Mutating a minibinder against a Lysobacter DUF4440 protein

The target is a DUF4440 domain-containing protein from Lysobacter.

Target sequence: MAALGMTLALSGLTPLAAAAQDPMAAQHRHCEREFERTSEALGDAFARRDLNRFMAGFAEDAVQVNSLGQVLNGKPAITAFYRAVMANEYVFKRTLLAQTISQCSSAVVVDRIEFTIPSAGITLHAIDVANWARVRGQWRLSADTTTPIANP

Starting binder: SRIEAILRGVADMLGVPYEELREGKIEFDPEALEAMPPEERRRYLIAIILYRSLMKQLREEERE

All structures and binding outcomes here are model predictions, so experiments might show something different.

The first variant is R2P. Arg2, near the start of the binder's first helix, rests against target Pro76 and Ala77. Much tighter binding is computed, and this becomes the running best. Pro2 touches only Pro76, so added contact does not explain the gain; proline may instead steady the helix's opening turn.

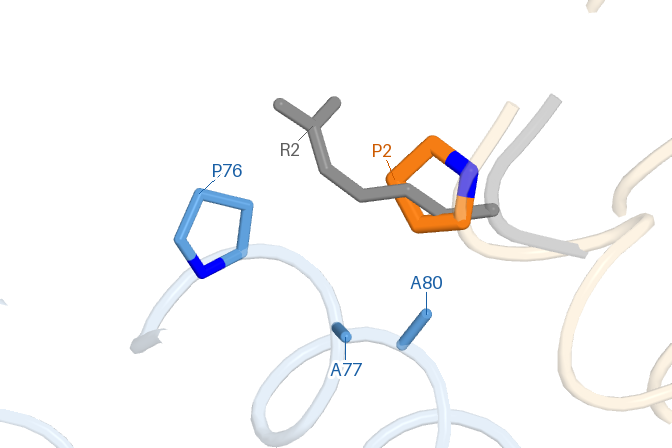
R2P beside target Pro76, Ala77 and Ala80, with the old side chain gray, the new one orange and target residues blue. Each close-up shows one of several predicted models, with close polar atoms joined by dashes; the text counts only contacts that most of the models share.

I6Q/G9I changes the same helix, where Ile6 lies against target Ala80 and Phe81 and Gly9 grazes Gln70. The complex shows severely impaired predicted binding, and the binder cannot be placed reliably. Polar glutamine may suit the hydrophobic patch poorly, or isoleucine may crowd the space glycine left.

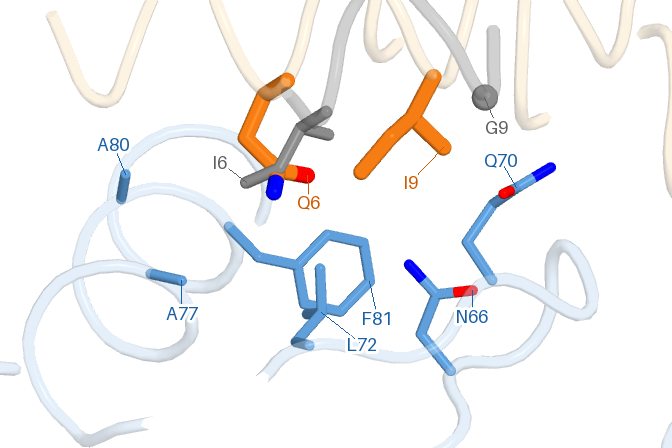
I6Q/G9I near target Gln70, Ala80 and Phe81.

In the binder's fourth helix, R42E replaces an arginine leaning on target Ile122. All told, this variant is expected to bind about as before, so the running best stays. Glu42 meets the same isoleucine, suggesting that charge matters little here.

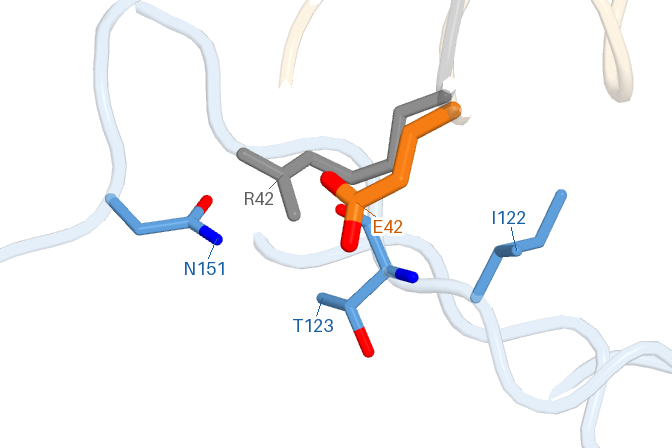
R42E with target Ile122, Thr123 and Asn151.

I6L alters the binder residue facing target Ala80 and Phe81. Computed binding is essentially unaltered, and Ile6 is retained. Leucine keeps those contacts, reaches Leu72 and makes a backbone hydrogen bond to Gln70, while binder Ala5 loses its own. Either hydrophobic shape seems to fit.

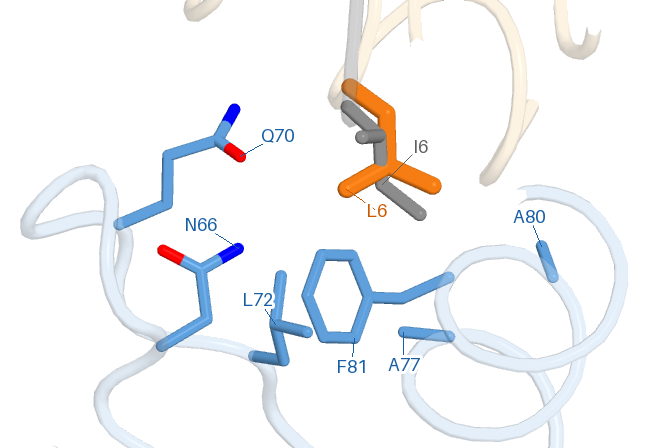
I6L among target Gln70, Leu72, Ala80 and Phe81.

E39R reverses the charge of a fourth-helix residue touching target Ala150. The modelled complex shows impaired binding, and the mutation is dropped. Arg39 only skims Ile149 and Ala150, so it may fit this loop less well than glutamate.

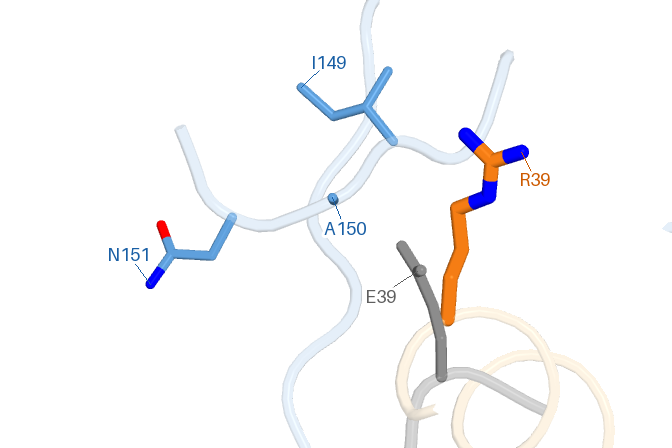
E39R beside target Ile149, Ala150 and Asn151.

I6K/L50T changes both binder helices: Ile6 meets target Ala80 and Phe81, and Leu50 sits among Leu68, Phe81, Ala84 and Val85. The variant is predicted to bind far more weakly, with no dependable binding geometry. Both mutations bring polar groups to a hydrophobic surface, and either could be responsible.

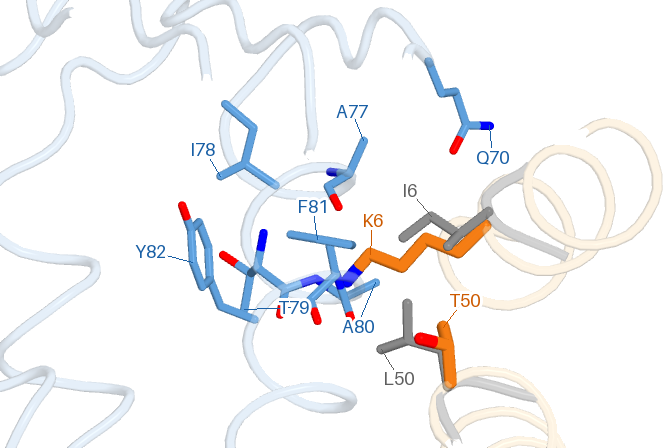
I6K/L50T laid onto the earlier design's pose, near target Gln70, Ala80 and Phe81.

S53K lengthens a fourth-helix serine that nestles against target Ala84 and hydrogen-bonds to its backbone and to Asn88. Weaker binding is computed, so Ser53 stays. Lysine touches Ala84, Ala87 and Asn88 and bonds to the Ala87 backbone, but loses serine's hydrogen bonds, which probably suit this close approach better.

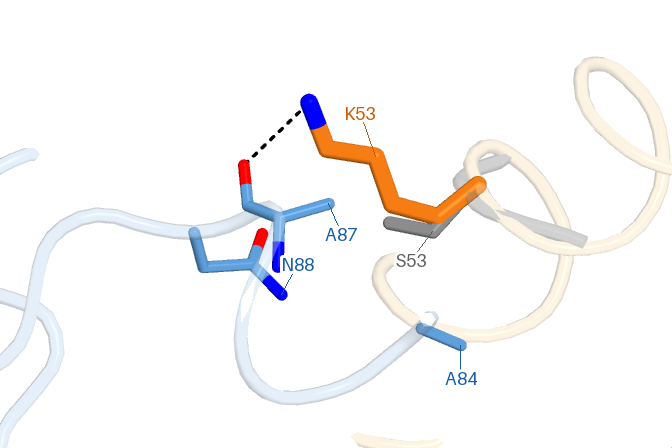
S53K with target Ala84, Ala87 and Asn88.

Next comes A5D/L45K. Binder Ala5 makes a backbone hydrogen bond to target Gln70, and Leu45, in the fourth helix, touches Ile122. The complex shows improved predicted binding, and both mutations join the running best. Asp5 and Lys45 preserve those contacts, which leaves the gain unexplained and neither mutation singled out.

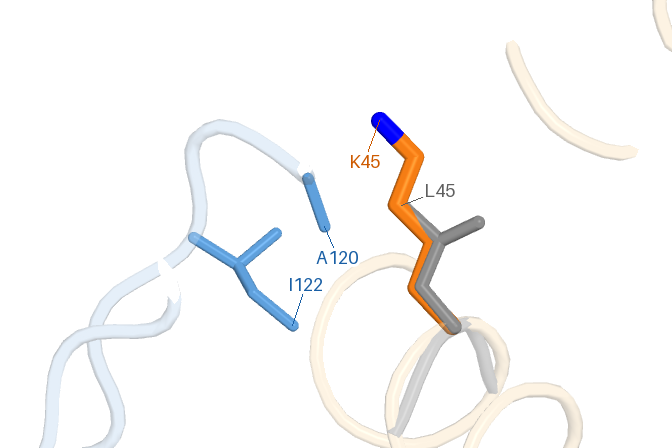
L45K beside target Ala120 and Ile122.

I26L/E39I pairs a binder loop residue lacking steady target contact with the glutamate beside target Ala150. This variant is expected to bind more weakly and is set aside. Leu26 makes no steady contact either, while Ile39 meets Ile149 instead of Ala150. As with E39R, losing glutamate's fit may be the cost, though the loop mutation could contribute.

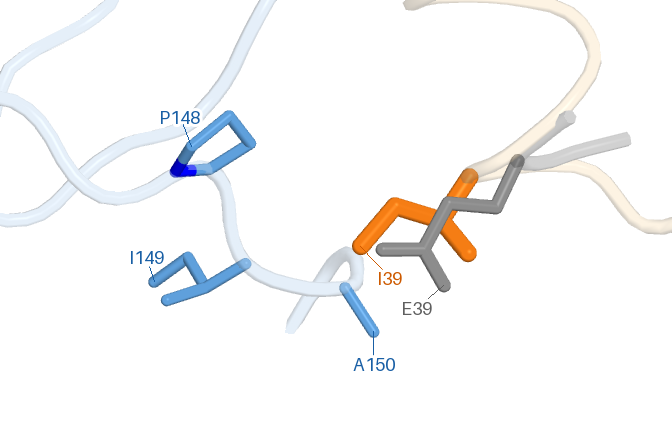
E39I near target Pro148, Ile149 and Ala150.

R43L replaces a fourth-helix arginine with no lasting target contact. Computed binding hardly changes, and Arg43 stays. Leu43 reaches target Pro148 and binder Met13 settles against Leu68, a reminder that new contacts need not bring a predicted gain.

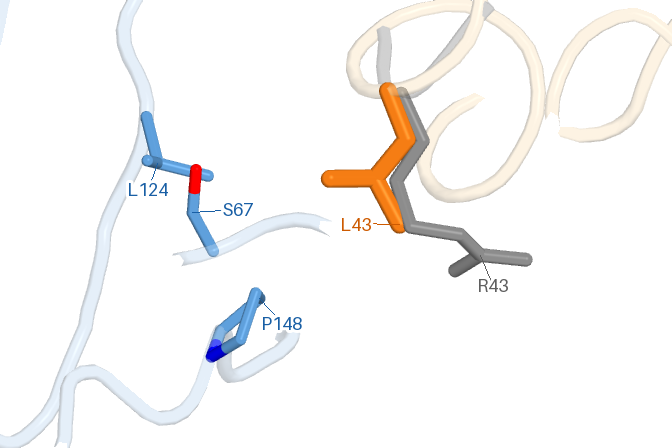
R43L with target Ser67, Leu124 and Pro148.

In V10A/I46K, first-helix Val10 brushes target Leu68, and fourth-helix Ile46 lies against Ile122 and Leu124. The modelled complex shows greatly impaired binding, and the binder's placement becomes uncertain. Burying lysine among hydrophobic residues is a plausible cause, though shrinking Val10 may also hurt.

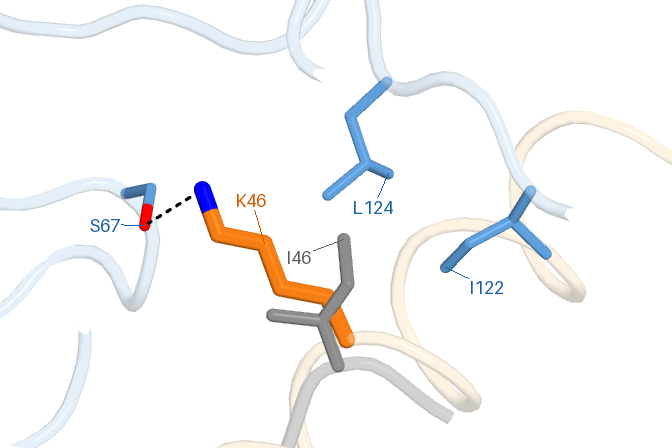
I46K near target Ser67, Ile122 and Leu124.

I3E alters a first-helix residue that only grazes target Ala80. Overall, the variant is predicted to bind no differently and is not kept. Glu3 rests on Ala80 and forms a salt bridge with Arg83, perhaps too exposed to water to add much.

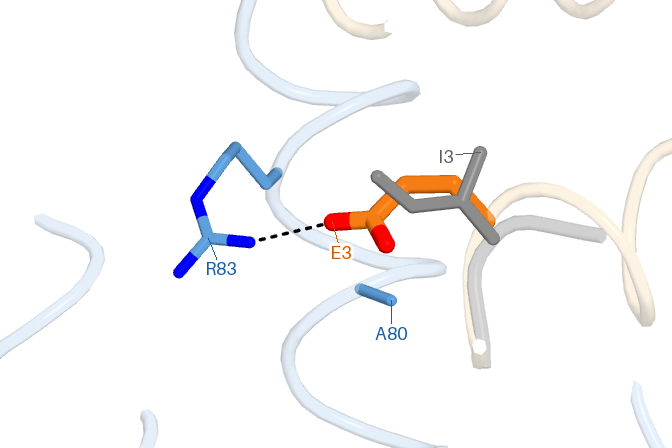
I3E with target Ala80 and Arg83.

L50K/L54I changes successive turns of the fourth helix, where Leu50 contacts target Leu68, Phe81, Ala84 and Val85, and Leu54 contacts Ala84. Far weaker binding is computed, with no trustworthy arrangement of the complex. A charge in the hydrophobic site of Leu50 is the likelier culprit, but Ile54 is not tested alone.

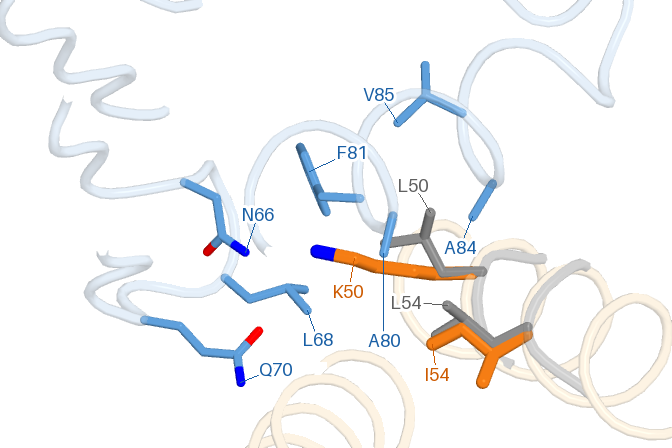
L50K/L54I laid onto the earlier design's pose, near target Leu68, Phe81, Ala84 and Val85.

I46V trims the binder side chain against target Ile122 and Leu124. The complex shows roughly unchanged predicted binding, so the running best stands. Valine only brushes Ile122, suggesting that isoleucine's extra contact contributes little.

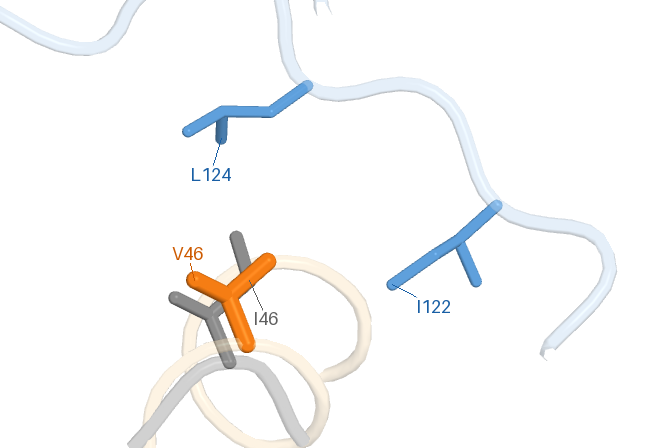
I46V beside target Ile122 and Leu124.

In M13F/Q57M, first-helix Met13 lightly touches target Leu68, and fourth-helix Gln57 leans on Arg83. The variant is expected to bind more strongly and becomes the running best. Phe13 sits firmly against Leu68, and Met57 covers Arg83 and Ala84. Elsewhere, binder Val10 meets Leu68, Arg43 reaches Pro148 and hydrogen-bonds to the Ser67 backbone, and Leu50 loses Val85. Fuller hydrophobic coverage may explain the gain, though neither mutation is isolated.

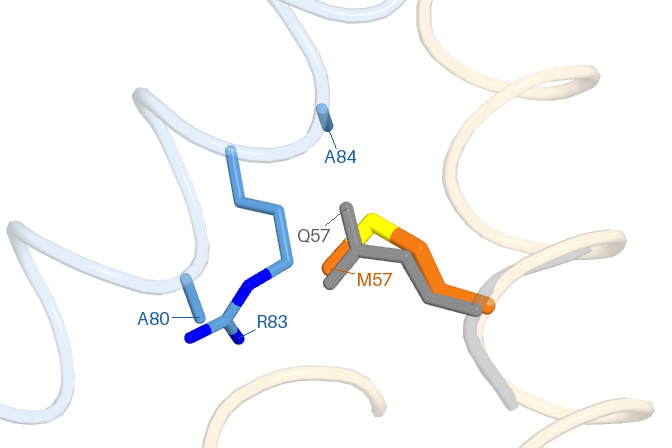
Q57M with target Ala80, Arg83 and Ala84.

I3A/L54A shortens binder Ile3, which grazes target Ala80, and Leu54, which rests on Ala84. Much weaker binding is computed, and both mutations are discarded. Neither alanine holds a steady contact. Binder Pro2 gains Ala80, but Val10 loses Leu68 and Met57 loses Arg83. Since position 3 tolerated glutamate, losing Leu54 is plausibly the greater cost.

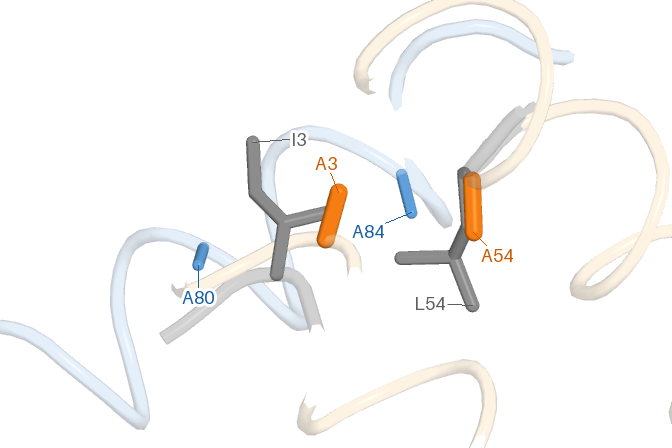
I3A/L54A near target Ala80 and Ala84.

I46F enlarges the binder residue facing target Ile122 and Leu124. The modelled complex shows improved binding, and the mutation is kept. Phe46 trades Ile122 for Phe115 and Ile117 while retaining Leu124. Binder Arg42 now meets Ile122, Leu50 regains Val85, and Pro2 regains Pro76. The ring seems to fill hydrophobic space that isoleucine and valine cannot reach.

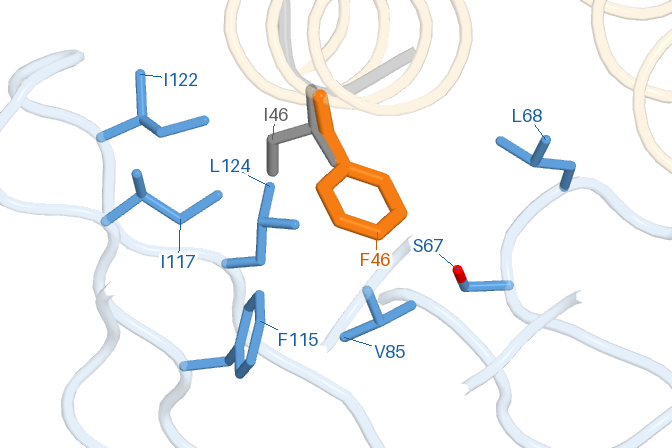
I46F among target Phe115, Ile117, Ile122 and Leu124.

The best design overall carries R2P/A5D/M13F/L45K/I46F/Q57M and is predicted to bind far more strongly than the starting binder.

Final binder: SPIEDILRGVADFLGVPYEELREGKIEFDPEALEAMPPEERRRYKFAIILYRSLMKMLREEERE

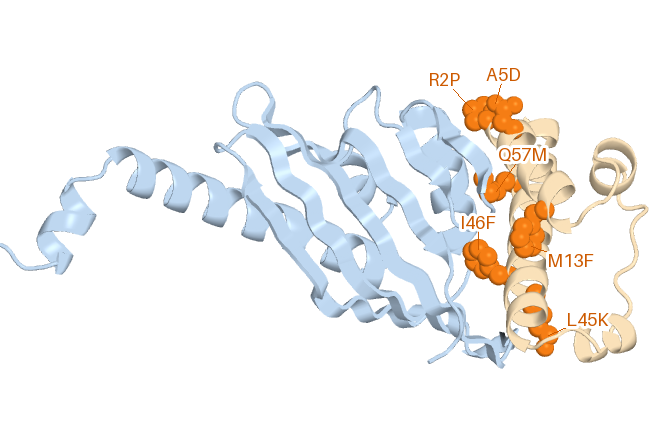
The whole final complex, with the target pale blue, the binder pale orange and side chains that differ from the start as orange spheres.

The predictions favor a largely hydrophobic face built from the binder's first and fourth helices. Position 6 suits isoleucine or leucine against target Ala80 and Phe81, and position 46 does best with phenylalanine against Phe115, Ile117 and Leu124. Leu50 and Leu54 cover the target helix around Ala84, while Val10 and Phe13 cover Leu68. Around this core, the predictions favor proline at 2, glutamate at 39 and a small hydrogen-bonding serine at 53. Phe13 and Met57 are supported only as a pair, as are Asp5 and Lys45. Positions 3, 42 and 43 appear more forgiving.

The predictions argue against polar or charged side chains at 6, 46 and 50, and against shrinking Leu54, although each of these warnings rests on paired mutations. Arginine at 39 and lysine at 53 each weaken predicted binding on their own.